Redesigning a nanobody against a PAAR domain-containing protein

A tryptophan sits among the loops that form this site on a PAAR domain-containing protein from Oxalobacteraceae, with phenylalanines and aliphatic side chains for company. All structures and effects on binding described here were computed, and none has been tested experimentally.

Target sequence: MSIVGFIVVGDRTSHGGVALTGDQTWLVDGAAVARMGDLVSCPRCQRTVSIATSKDPAFTSFGAPAAFDGDRTDCGAILYSRHNAHAGLSDGAGA

Starting nanobody: QVQLVESGGGLVQAGGSLRLSCAASGRTSSINSMGWFRQAPGKEREFVAAIYLSDGDTYYADSVKGRFTISRDNAKNTVYLQMNSLKPEDTAVYYCAASSRSYRGYGTGPYDYWGQGTQVTVSS

In silico complex, binder last:
């Protein structure tokens, strides 16, 4: 069973950015899980952007859905999870 | 749904010990993990310790490892936090929390249920 990993603070994007904020009460290996609306740096776009998608919109914390490997920022960057093998949802659970 | 009530807080001198309890009631069969958080005045709520109810695995913040122990009494739906070698920096309101969420891997959260908190004060 493969895993679609959570995005956590420190995870990188296809634009060379880094997830900056997350839910400090929800830690995976000591890093806060990022959700829709959390901030991401974007060197390519020369601004701070926000996470814009969630592969499981019902999987929320304090009303904001968690972000997963392959989710995107509002500038279109792809988020990459460091936890794809270790922590996240089972593959195919995105309905 | 689920209600959490903390107890056991109080005033203790540095180097002392204290044991917190958290009693869960309601639909407790839906809980997958329970944990403790703390919040000092002017600071964000921070993770302290958690326990998975399925296998008893535990997790601790680095600042409390070796000093604090989380445990559970399944017969009473109660979680404990044994706090030893207390320091003034441990002074905070301690909150019990519970998660009904399932996912692969280990993490502390997301927490759907929170108690009202119990004050722990460690004097120097």
């Amino acid at each position: 069973m493969s895993i679609v990993g959570f995005i956590v603070v420190g995870d990188r994007t296809s634009h060379g950015g880094v997830a900056l904020t997350g839910d400090q009460t929800w830690l995976v290996d000591g890093a806060a899980v990022a959700r829709m609306g959390d901030l991401v740096s974007c060197p390519r776009c020369q601004r701070t952007v926000s996470i814009a998608t969630s592969k499981d919109p019902a999987f929320t914390s304090f009303g904001a859905p968690a972000a997963f490997d392959g989710d995107r920022t509002d500038c279109g960057a792809i988020l990459y999870s460091r936890h794809n093998a270790h922590a996240g949802l089972s593959d195919g659970a995105g309905a | 749904q689920v209600q959490l009530v903390e107890s056991g807080g109080g005033l203790v001198q540095a180097g002392g010990s204290l044991r917190l309890s958290c009693a869960a009631s309601g639909r407790t069969s839906s809980i997958n993990s329970m944990g403790w958080f703390r919040q000092a005045p002017g600071k964000e709520r921070e993770f302290v310790a958690a326990i998975y109810l399925s296998d008893g695995d535990t997790y601790y913040a680095d600042s409390v490892k070796g000093r604090f122990t989380i445990s559970r009494d399944n017969a009473k739906n109660t979680v404990y936090l044994q706090m030893n070698s207390l320091k003034p920096e441990d002074t905070a309101v301690y909150y019990c929390a519970a998660s009904s969420r399932s996912y692969r891997g280990y993490g502390t959260g997301p927490y759907d249920y929170w108690g009202q908190g119990t004050q722990v004060t460690v004097s120097s």

Residues are numbered sequentially along each chain, without an antibody scheme. At the start, the nanobody's CDR3 loop packed against target Ile3, Phe6, Trp26 and Phe59 and made backbone hydrogen bonds with target Leu27 and Gly88. Framework residues rested on target Thr25, Leu27 and Phe62. Each trial was compared with the best design so far, the parent sequence.

Trial 1. T108Q with G109I made the nanobody much less likely to bind, by the model. Binder Thr108 had hydrogen-bonded to the backbone of target Leu27, and the Gly109 backbone to target Trp26. The variant had no reliable pose, perhaps because isoleucine crowded this close approach.

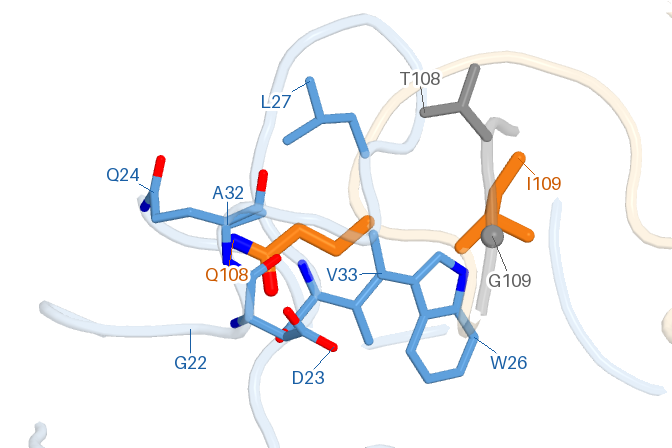
T108Q and G109I laid onto the parent pose near target Gln24, Trp26 and Leu27, with old side chains gray, new ones orange and target residues blue. In every panel, a dashed line is a polar contact in that particular model; the text goes by what most predictions agree on, which may be fewer bonds.

Trial 2. With G107Y and T108F, predicted binding became far less likely. Binder Gly107 had only brushed target Leu27 and Val28, and the new loop could not be placed confidently. Two added rings may have disturbed the neighboring backbone pairing.

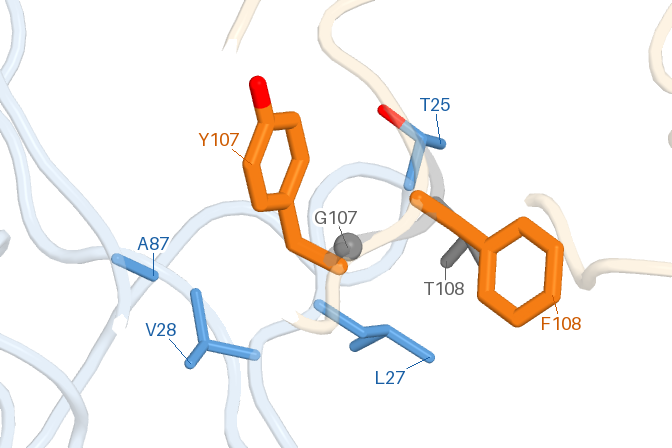
G107Y and T108F beside target Thr25, Leu27 and Val28.

Trial 3. R101F and P110Y sharply lowered the modeled chance of binding. Binder Arg101 had packed on target Phe59 and hydrogen-bonded to the Thr60 backbone, while binder Pro110 lay against target Trp26 and Phe59. No dependable pose emerged. Phenylalanine cannot donate that side-chain bond, and tyrosine lacks proline's compact, constraining ring.

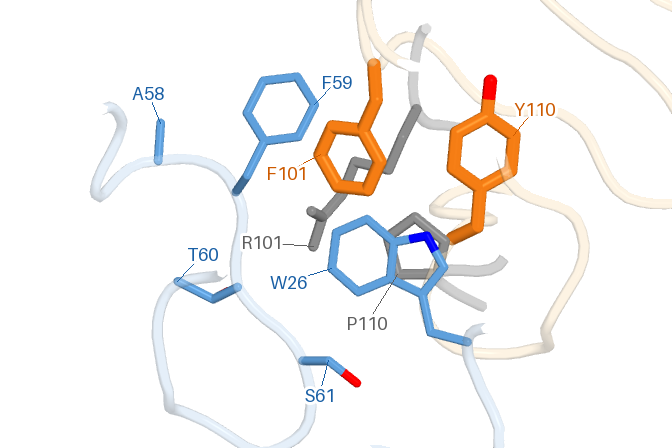
R101F and P110Y near target Trp26, Phe59 and Thr60.

Trial 4. The model rated Y106H with G107F much less likely to bind. Both original residues had merely skirted the target's Leu27 to Asp29 stretch, so lost contacts hardly explain the uncertain pose. A change in loop shape might.

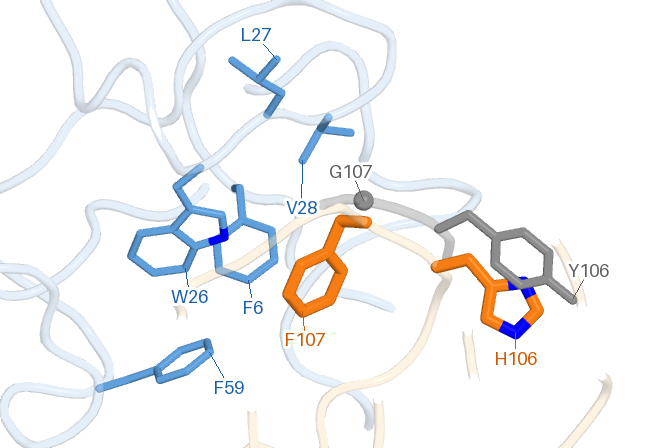
Y106H and G107F near target Trp26, Leu27 and Val28.

Trial 5. Y106W and G107S also left binding less likely in the model, though by a smaller margin. The pose again remained unresolved. Serine is small, so position 107 may need glycine's backbone freedom, although the tryptophan could equally have been responsible.

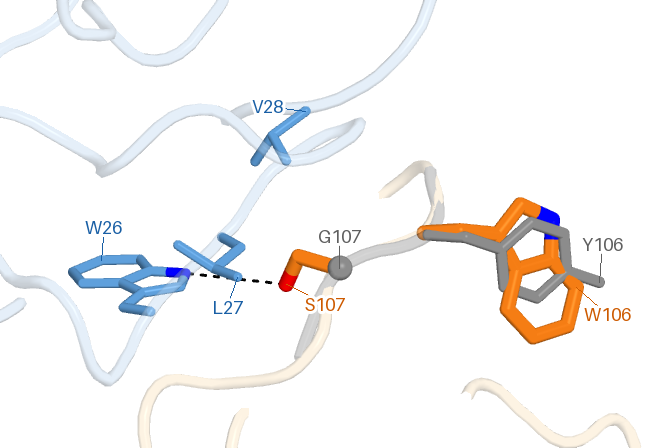
Y106W and G107S beside target Trp26, Leu27 and Val28.

Trial 6. T108I and Y111N made the nanobody more likely to bind, by the model, and this became the parent sequence. Binder Ile108 kept the backbone pairing with target Leu27 but lost threonine's additional hydrogen bond. It is branched like threonine, and its hydrocarbon plausibly suits a leucine neighbor. Binder Asn111 hydrogen-bonded to the backbone of target Thr25, a residue the tyrosine had only grazed. Either replacement could account for the gain.

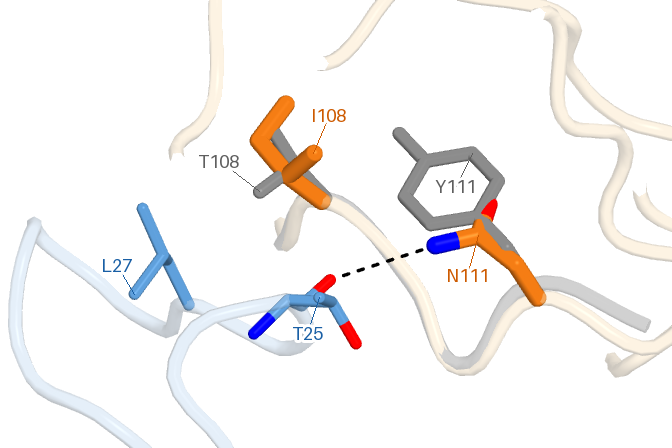
T108I and Y111N with target Thr25 and Leu27.

Trial 7. G105Q with G109L was predicted to be far less likely to bind. In the parent, binder Gly105 lay lightly against target His86 and Ala87, and Gly109 against target Thr25 and Trp26. The variant found no convincing pose, possibly because the loop needed glycine to turn at these points.

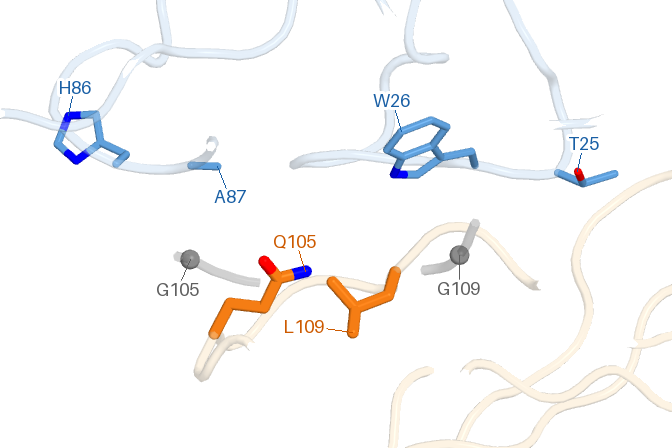
G105Q and G109L laid onto the parent pose near target Thr25, Trp26, His86 and Ala87.

Trial 8. After R101V and Y103T, the modeled likelihood of binding fell. Binder Tyr103 had packed on target Phe6 and Phe59 and hydrogen-bonded to Trp26. No trustworthy pose remained, and the short replacements probably could not reach the surfaces that arginine and tyrosine had covered.

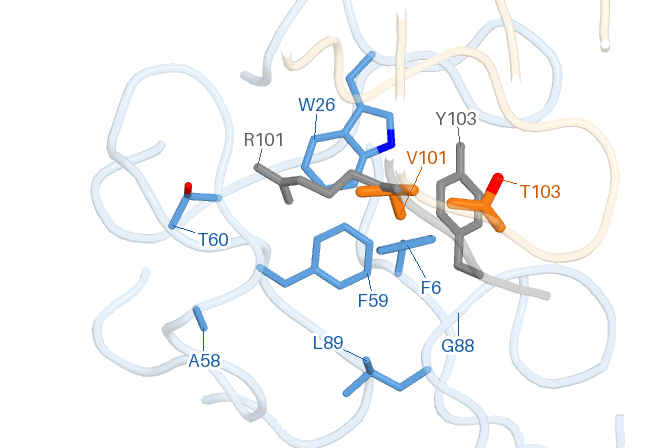
R101V and Y103T near target Phe6, Trp26, Phe59 and Thr60.

Trial 9. G105N and Y106V gave a nanobody less likely to bind, by the model. The old residues had made only marginal contact, with target His86, Ala87 and Val28, and the new placement was uncertain. The contacts offer no clear explanation.

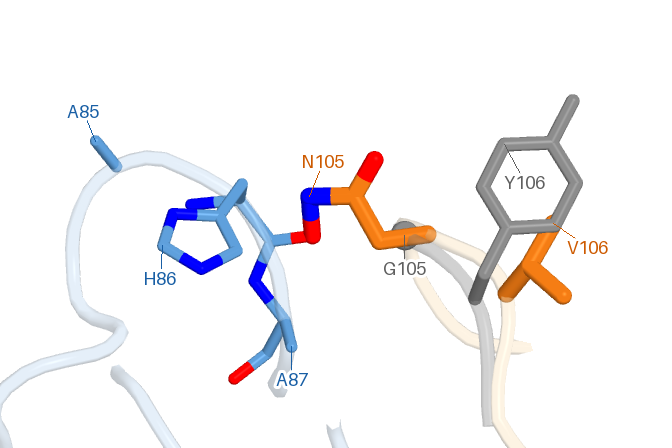
G105N and Y106V near target Ala85, His86 and Ala87.

Trial 10. Binding looked far less likely in the model with S102A and I108S. Binder Ser102 had scarcely met target Phe59, whereas Ile108 paired with target Leu27. Serine could in principle keep that backbone bond, yet no firm pose formed. Lost branching at 108, or the lost hydroxyl at 102, may have unsettled the loop.

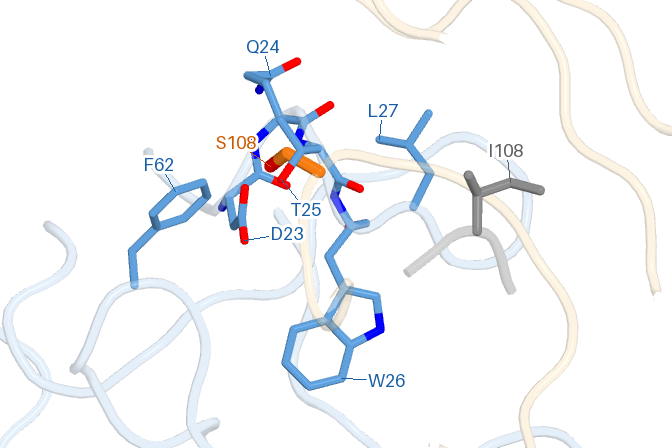
I108S laid onto the parent pose near target Thr25, Trp26 and Leu27.

Trial 11. Y106W with G109A greatly reduced the predicted chance of binding. Only glancing contacts with target Thr25, Trp26 and Val28 were at stake, but the pose became unreliable. Even a methyl group may be unwelcome at 109, though Y106W had also appeared in an earlier setback.

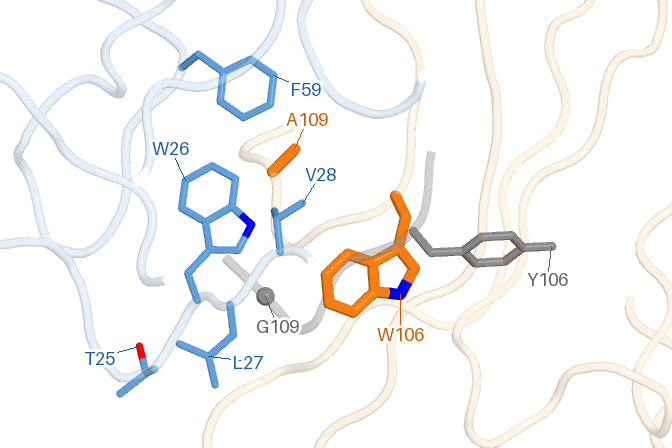
Y106W and G109A near target Thr25, Trp26 and Val28.

Trial 12. The model judged R104T and G109Q much less likely to bind. Binder Arg104 had packed on target Ile3 and Ser90 and paired its backbone with Gly88. The variant could not be positioned with confidence. Threonine offers less packing surface, and glycine 109 was again missing.

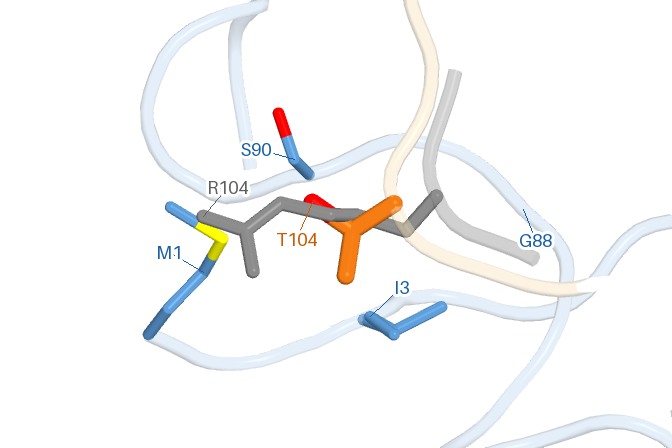
R104T near target Met1, Ile3, Gly88 and Ser90.

Trial 13. With Y103F and N111V, the computed likelihood of binding dropped steeply. These replacements removed the side-chain groups able to hydrogen-bond to target Trp26 and the Thr25 backbone. With no credible pose, it was unclear whether those bonds or the changed side-chain shapes mattered.

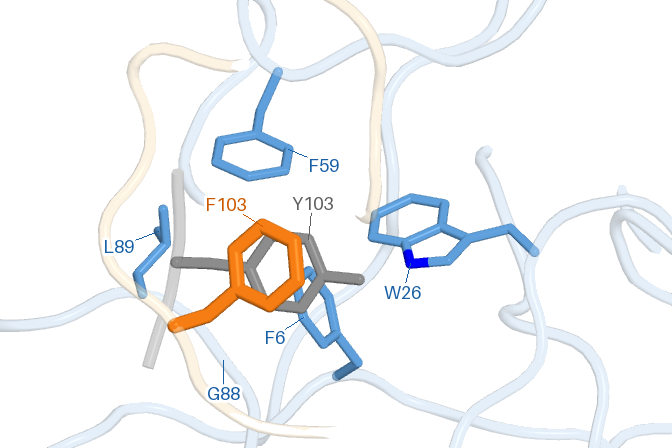
Y103F near target Phe6, Trp26 and Phe59.

Trial 14. R104L and P110Y left the nanobody far less likely to bind, by the model. Leucine might have suited target Ile3, but no stable placement was found. As in trial 3, tyrosine had displaced the proline lying against target Trp26 and Phe59, making it the likelier cause.

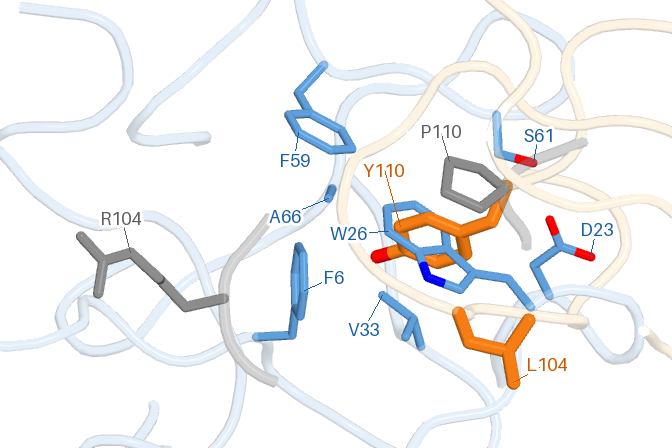
R104L and P110Y laid onto the parent pose near target Phe6, Trp26 and Phe59.

Trial 15. Y59F and Y103W raised the predicted chance of binding and were carried forward. Binder position 59, in CDR2, had no consistent target contact before or after. Binder Trp103 lost the hydrogen bond to target Trp26 but packed on Val28 as well as Phe6 and Phe59, and binder Tyr106 gained a backbone pairing with target Asp29. The broader ring probably filled this hydrophobic patch better, although it was not tested alone.

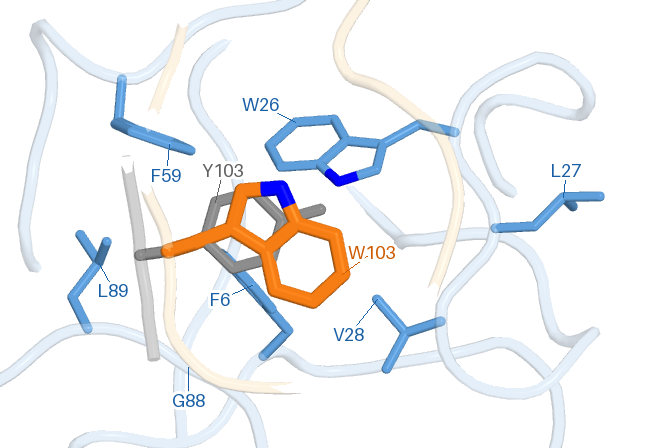
Y103W among target Phe6, Trp26, Val28 and Phe59.

Trial 16. R104F and N111Y made binding more likely, by the model, and both were kept. Binder Phe104 retained the Gly88 backbone pairing and packed on target Met1 as well as Ile3, nonpolar partners well suited to a ring. The restored Tyr111 packed on target Thr25 in place of asparagine's hydrogen bond, while binder Trp103 lost its packing on target Phe59. The gain belongs to the pair.

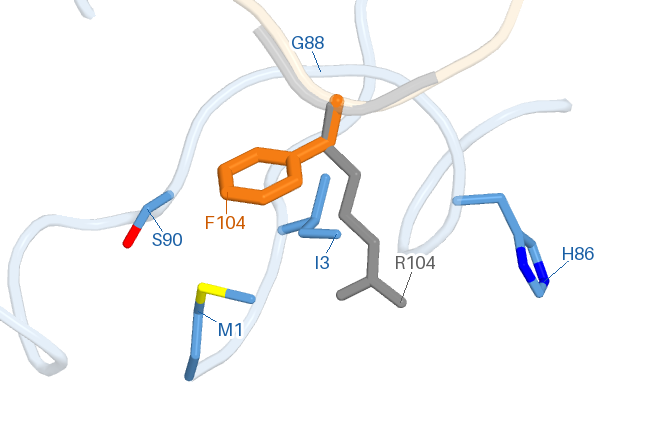
R104F near target Met1, Ile3 and Gly88.

This last variant was the best overall, with a confidently modeled interface and a far higher predicted likelihood of binding than the start. It carried Y59F, Y103W, R104F and T108I, with Ile108 now also packing on target Leu27.

Final nanobody: QVQLVESGGGLVQAGGSLRLSCAASGRTSSINSMGWFRQAPGKEREFVAAIYLSDGDTFYADSVKGRFTISRDNAKNTVYLQMNSLKPEDTAVYYCAASSRSWFGYGIGPYDYWGQGTQVTVSS

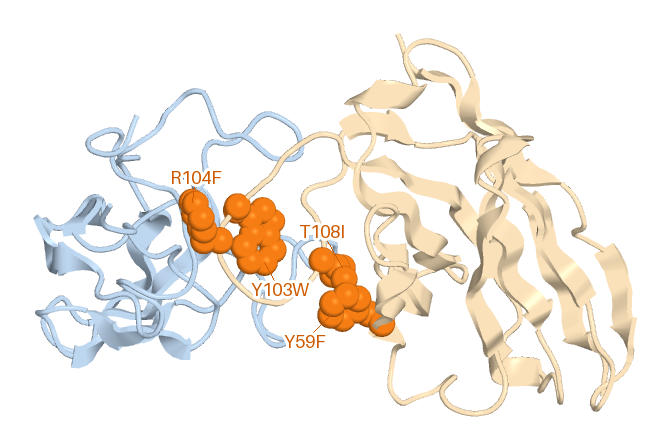
The final complex, with the target pale blue, the binder pale orange and side chains that differ from the start as orange spheres.

For this target, the predictions favor hydrophobic packing around a CDR3 held by backbone bonds from binder positions 104, 106 and 108 to target Gly88, Asp29 and Leu27. The preferred side chains are tryptophan at 103 for target Phe6 and Val28, phenylalanine at 104 for Met1 and Ile3, and branched isoleucine at 108 for Leu27. Binder Arg101 supplies reach and a hydrogen-bond donor at target Phe59 and Thr60, and Pro110 fits compactly against Trp26 and Phe59. Binder Tyr111 covers target Thr25, where asparagine also served, and framework Phe37, Phe47 and Trp114 complete the surface over target Thr25, Leu27 and Phe62.

The predictions argue against shortening binder residues 101, 103 or 104, putting tyrosine at 110, or replacing Tyr106 or the glycines at 105, 107 and 109, however slight their contacts look. Because every replacement came with a partner, these preferences remain inferences from pairs.